Q: Which surface of the target, an Hpt domain-containing protein from Phyllobacteriaceae, does this 63-residue minibinder cover?

Target: MTQMNDSRTDLIDGRHLDRQTMGDPRLAAELLGMFVVQLDAALRELADAGPQRRIAIAHALKGTARSLGIPAVADCAVALESPLADRTIVDRLSRITALLREEVGRRESHPG

Starting binder: MEEEEKDRLAERLFFIALYLFRQFKEDRSEEAAEQIKEVIEILEDIDEDKAQLLKLIFDQYFV

Folding the sequences together gives this model.
Amino acid sequence: MTQMNDSRTDLIDGRHLDRQTMGDPRLAAELLGMFVVQLDAALRELADAGPQRRIAIAHALKGTARSLGIPAVADCAVALESPLADRTIVDRLSRITALLREEVGRRESHPG
Amino acid sequence: MEEEEKDRLAERLFFIALYLFRQFKEDRSEEAAEQIKEVIEILEDIDEDKAQLLKLIFDQYFV
């Protein structure tokens, strides 16, 4: 069964990630997997983090997301640095993390 | 340093760090770990985003 009109764009900037990993798909999958682990831990901690800890978590996520070429996460991280950050940003980050986990699974099955 | 030269240096340092991580994964050398930390310190000044990724990798090996 094929999804029609899937407007979901590439979550990952493939050219950027490929350049960062020297064209090595196993390395790319490994780094993305590490990031998903970081994201899962961050989501758990954000549930009750104070402002200083939230900002520190967000800063780390932002840098890593930009290095890997994952702008949706970087955008969430920028929003989390705001004192007005709320649950909708955390919910969005959770949904993006699930999509990344699926992508990591695909890459680990087809490392190239 | 011009932005283009800084970007190229950061890319070279990042690839060196990835190579060092592969060696560290194989032999757990304290020298390799120290060299990785030195690369991260340099990158913090010229490409903080790459530095954050290398810190993530480093933490994974020491968790």

A: A mostly helical patch, including the target's Gln20, Met22, Leu31, Met34 and Ser67, which binder helices 1 and 3 meet. All structures and outcomes here are computed, not measured. Each candidate is compared with the template, the best design so far.

Q: Is D49E+Y61N expected to bind better or worse?

A: Worse. In helix 3, Glu49 keeps Asp49's contacts with target Gly63, Arg66 and Ser67, while Asn61 grazes target Met34 instead of Glu30. These small changes don't explain the drop.

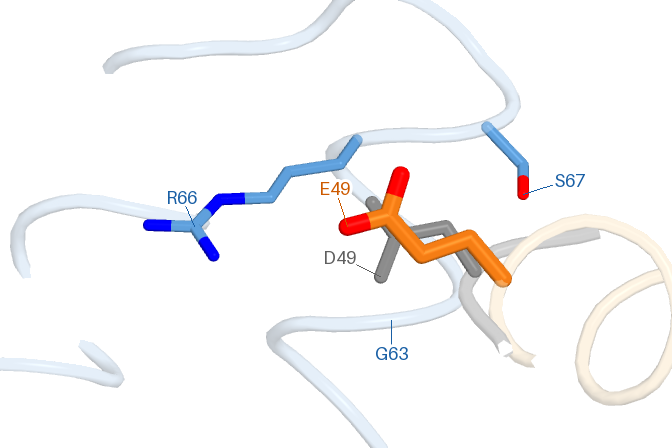
D49E beside target Gly63, Arg66 and Ser67, with the old side chain gray, the new orange and target residues blue. Only one of the repeated predictions is pictured each time, with dashes for its possible hydrogen bonds; only those that persist from model to model count as bonds in the text.

Q: Could E11K+D49T boost binding?

A: Yes, it is predicted to. The binder shifts: Lys11 in helix 1 rests on target Met22, where Glu11 only brushed Arg19, and Thr49 lies against target Gln20 and Ser67. Binder Phe14 moves onto Met22 and Leu27, and Lys50 hydrogen-bonds to Gln20. Either substitution could be responsible, and both enter the template.

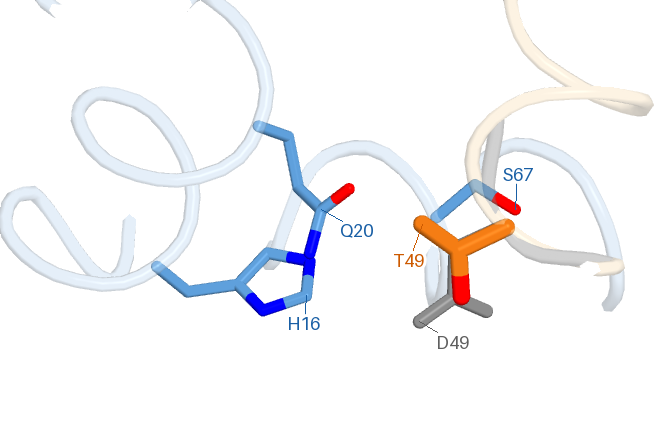
D49T near target His16, Gln20 and Ser67, with the old binder overlaid on the new pose.

Q: Will K50Y+Q52N engage the target more strongly?

A: No, the prediction is far weaker binding. In helix 3, Asn52 gains a hydrogen bond to target Ser67, but Tyr50 only leans on target Gln20, losing lysine's hydrogen bond. That loss may be the cost.

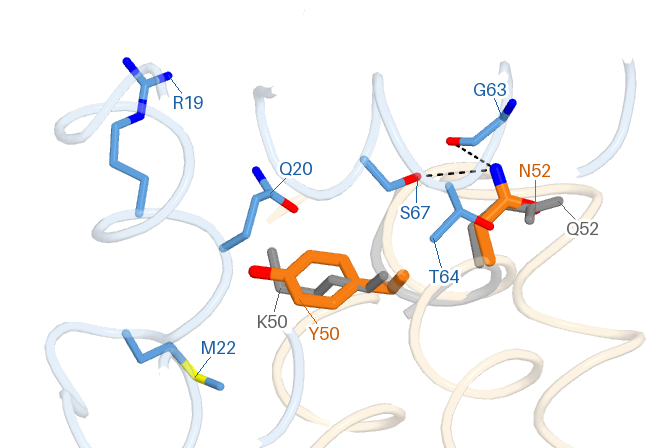
K50Y+Q52N with target Gln20 and Ser67.

Q: What happens to affinity with D7E?

A: Predicted affinity holds steady. Neither acidic side chain at this helix 1 position makes lasting contact with the target, so the template keeps Asp7.

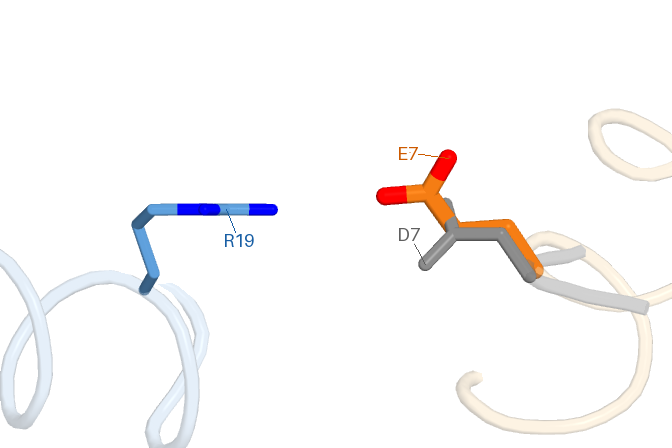
D7E with target Arg19.

Q: How would you tag I57K: better, worse or tie?

A: Better, as modelled. Ile57 in helix 3 lay against target Leu31 and Met34. Lys57 keeps the Met34 contact and adds a salt bridge to target Glu30, while binder Leu53 picks up Leu31. Lysine probably suits this spot because its carbon chain covers the methionine and its charged tip reaches the acid. It joins the template.

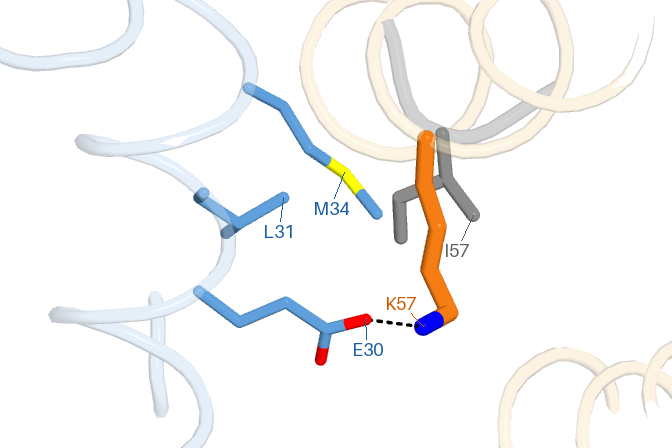
I57K with target Glu30, Leu31 and Met34.

Q: Is K11A+L56Q a better or worse one to order?

A: Far worse by prediction, with no reliable placement on the target. Binder Lys11 covered Met22, and Leu56 in helix 3 nestled among target Leu31, Met34, Phe35 and Thr64. A polar amide plausibly suits that greasy site poorly, though shortening Lys11 may also hurt.

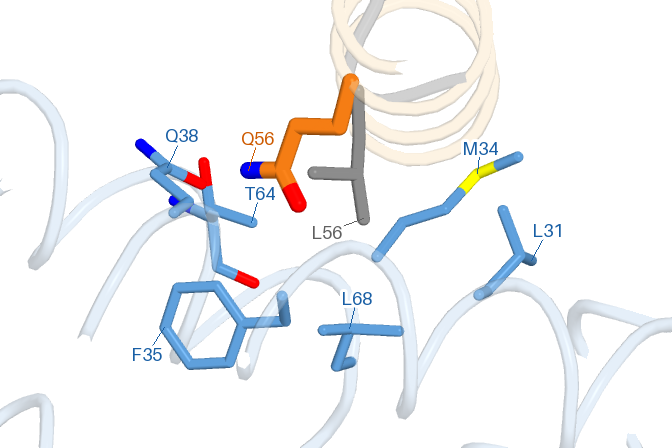
L56Q overlaid on the earlier pose, near target Leu31, Met34 and Phe35.

Q: Could F14T+K50Y improve binding?

A: No, it is predicted to reduce binding sharply, and the pose becomes uncertain. Threonine is probably too small to cover target Met22 and Leu27 as Phe14 does, and Lys50, the partner of target Gln20, is gone too.

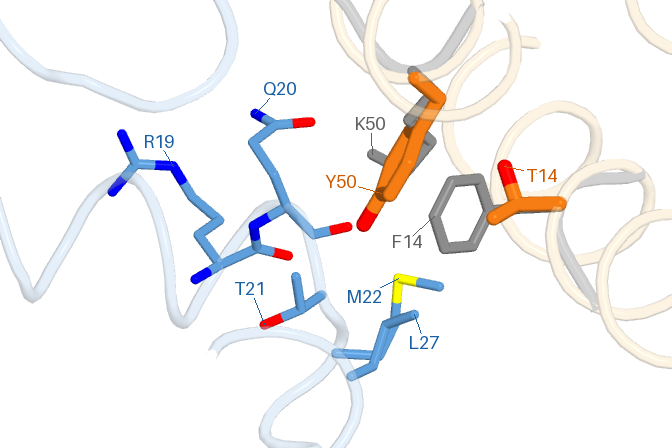
F14T+K50Y overlaid on the earlier pose, near target Gln20, Met22 and Leu27.

Q: Will K50S+Q52Y grip more strongly?

A: No, far less strongly in the prediction, which settles on no clear arrangement. Serine may be too short to reach target Gln20, and tyrosine adds bulk where Gln52 just skimmed target Gly63, Thr64 and Ser67.

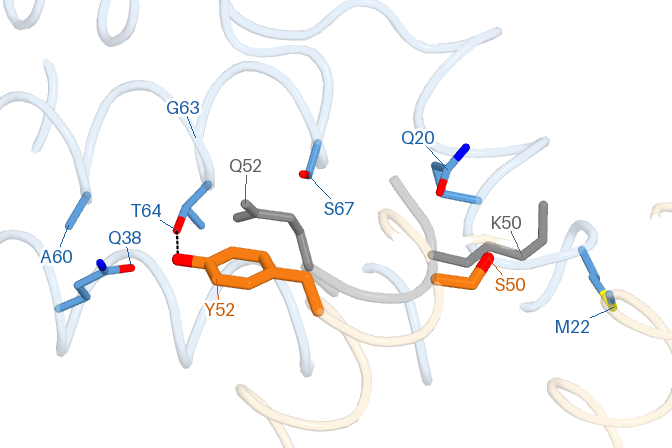
K50S+Q52Y with target Gln20, Gly63, Thr64 and Ser67.

Q: What does F14I+K50Q do to affinity?

A: Predicted affinity falls steeply, with no dependable pose. Isoleucine stays hydrophobic and glutamine can hydrogen-bond, yet together they don't replace Phe14 on target Met22 and Leu27 and Lys50 on Gln20. Shape and reach may matter as well as polarity.

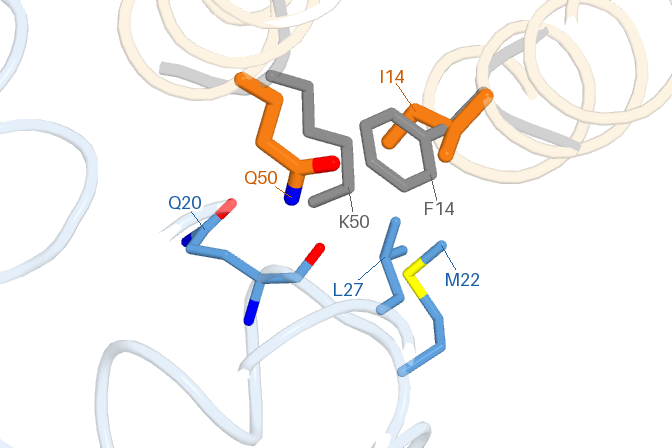
F14I+K50Q overlaid on the earlier pose, near target Gln20, Met22 and Leu27.

Q: Better, worse or tie for L53E+K57L?

A: Far worse, as computed, and the docking is unresolved. Glutamate brings a charge to where Leu53, in helix 3, touched target Leu31, Ser67 and Leu68. Leu57 also cannot form the salt bridge to target Glu30. Both are plausible costs.

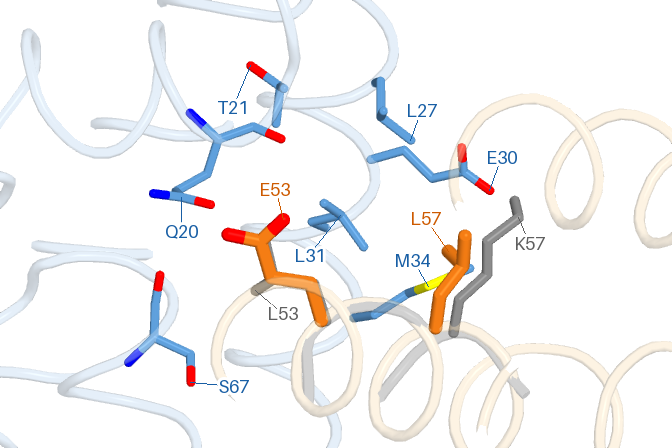
L53E+K57L overlaid on the earlier pose, near target Glu30, Leu31 and Ser67.

Q: Would L53S+Q60D bind better or worse?

A: Predicted binding drops a long way, leaving no trustworthy pose. Serine offers the target's leucines little nonpolar surface, and aspartate places a charge where Gln60, further along helix 3, rested on target Met34 and Val37.

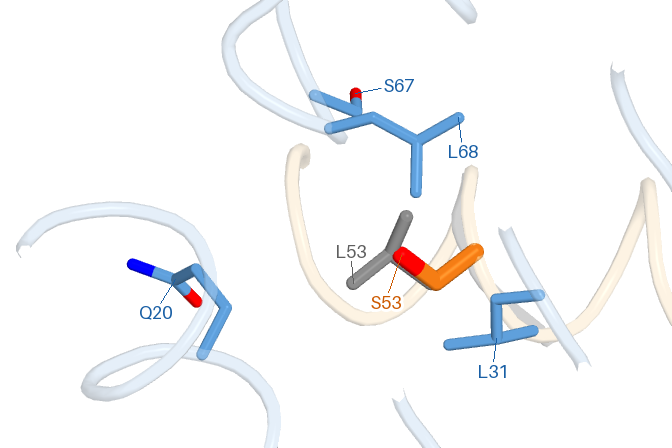
L53S overlaid on the earlier pose, near target Leu31, Ser67 and Leu68.

Q: Could K57T+Q60R strengthen binding?

A: No, it is expected to weaken it greatly, and the binder's position is unclear. Threonine cannot supply Lys57's charge to target Glu30, and arginine may sit poorly on the nonpolar Met34 and Val37.

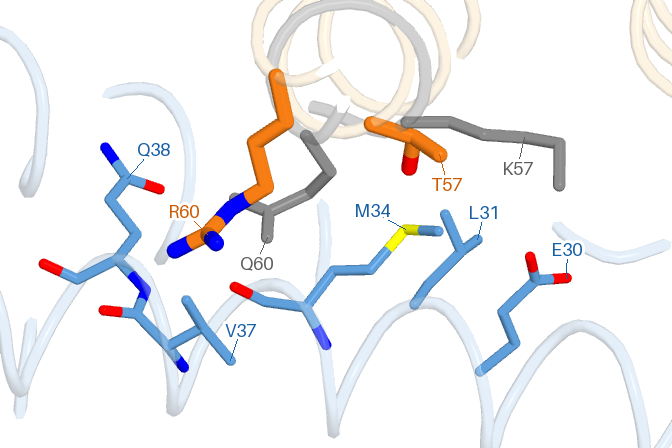
K57T+Q60R overlaid on the earlier pose, near target Glu30, Met34 and Val37.

Q: Will Q60E engage more strongly?

A: No, less strongly, as modelled. Glu60 still touches target Met34 but loses Val37. Since glutamate is about glutamine's size, the likely problem is its charge beside hydrophobic residues.

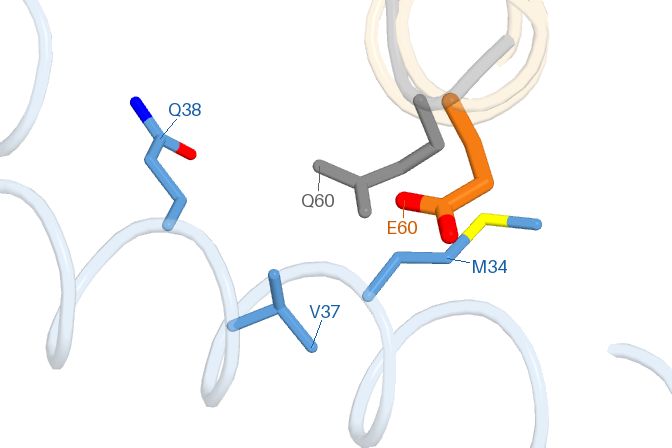
Q60E with target Met34, Val37 and Gln38.

Q: Where does affinity go with D47G+Q60E?

A: Far down in the prediction, with no convincing pose. Asp47, in a binder loop, only grazed target Gln20, so its contacts don't explain why this fares worse than Q60E alone. Glycine may loosen the loop leading into helix 3.

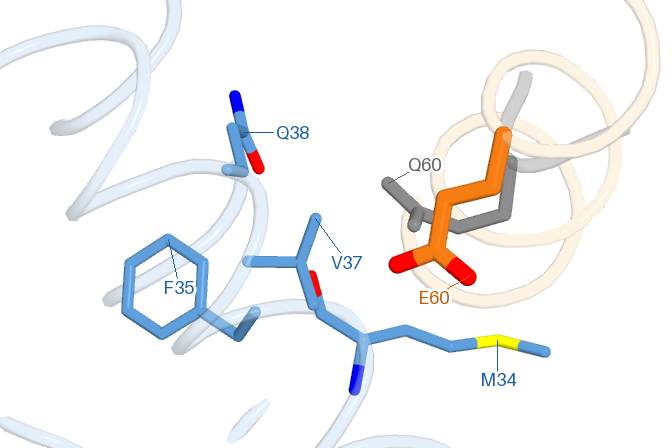
Q60E overlaid on the earlier pose, near target Met34 and Val37.

Q: Which tag does F15V+L53W get?

A: Far worse, with the predicted placement in doubt. Valine shrinks a helix 1 side chain that lay on target Met22. Tryptophan is hydrophobic but may be too bulky for Leu53's space by target Leu31 and Leu68.

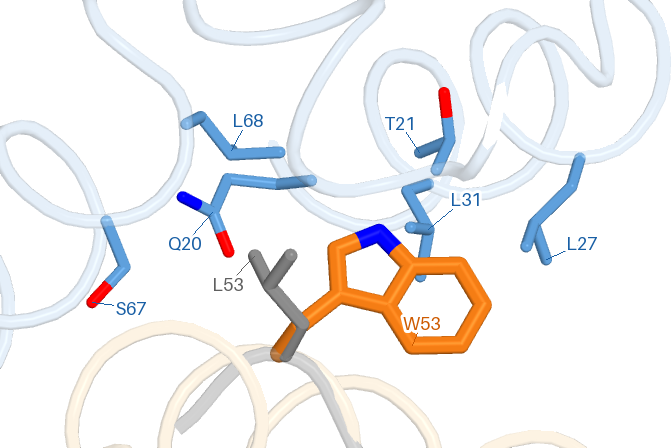
L53W overlaid on the earlier pose, near target Leu31, Ser67 and Leu68.

Q: If I order L18H, should I expect better or worse binding?

A: Far worse, by prediction. His18 in helix 1 still touches target Leu27, as leucine did, but binder Phe15 loses target Met22. A new hydrogen bond from binder Gln60 to the Met34 backbone doesn't compensate. The polar ring probably fits this hydrophobic patch poorly.

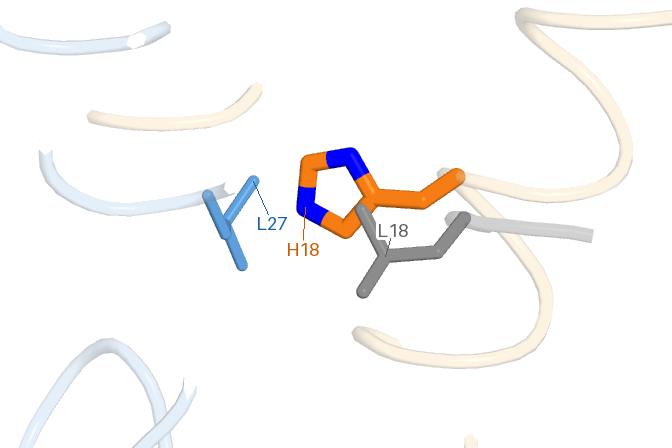
L18H with target Leu27.

Q: Could Q52N+Q60F boost binding?

A: Yes, modelled binding improves. Asn52 hydrogen-bonds to target Ser67, which Gln52 only skimmed, and Phe60 lays a nonpolar ring on target Met34 and Val37. Neither is tested alone, so the credit can't be divided. Asn52 made the same bond alongside K50Y, which suggests Tyr50 was the trouble there. Both substitutions are kept.

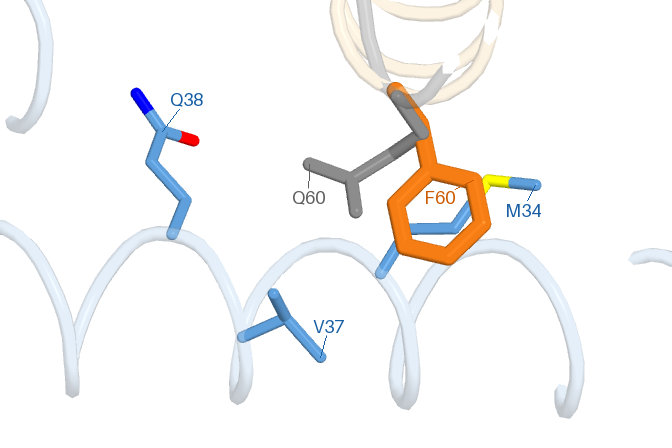
Q60F with target Met34, Val37 and Gln38.

Q: Which design is best overall?

A: The one carrying E11K+D49T+Q52N+I57K+Q60F. It is predicted to bind far better than the start, with a confidently modelled interface.

Final binder: MEEEEKDRLAKRLFFIALYLFRQFKEDRSEEAAEQIKEVIEILEDIDETKANLLKLKFDFYFV

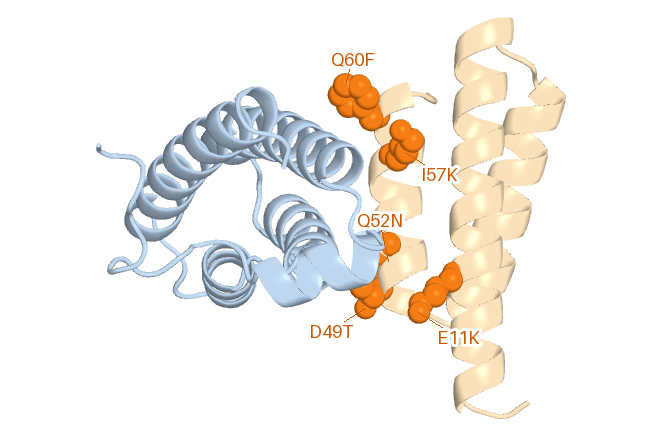
The final complex, with the target pale blue, the binder pale orange and side chains that differ from the start as orange spheres.

Q: What does this target want from a binder?

A: The predictions favor hydrophobic side chains of the right size on its nonpolar surface. In helix 1, Phe14 and Leu18 cover the target's Met22 and Leu27 patch, with Lys11 also on Met22. In helix 3, Leu53, Leu56 and Phe60 span target Leu31, Met34, Phe35, Val37 and Leu68, with Thr49 against Gln20 and Ser67.

Around these, they favor polar groups that reach a target partner: Lys57 to Glu30, Lys50 to Gln20 and Asn52 to Ser67. They disfavor histidine at binder position 18 and glutamate at 60. On the less certain evidence of paired substitutions, they also argue against replacing Lys50, shrinking Phe14, making 53 or 56 polar, or enlarging 53 to tryptophan.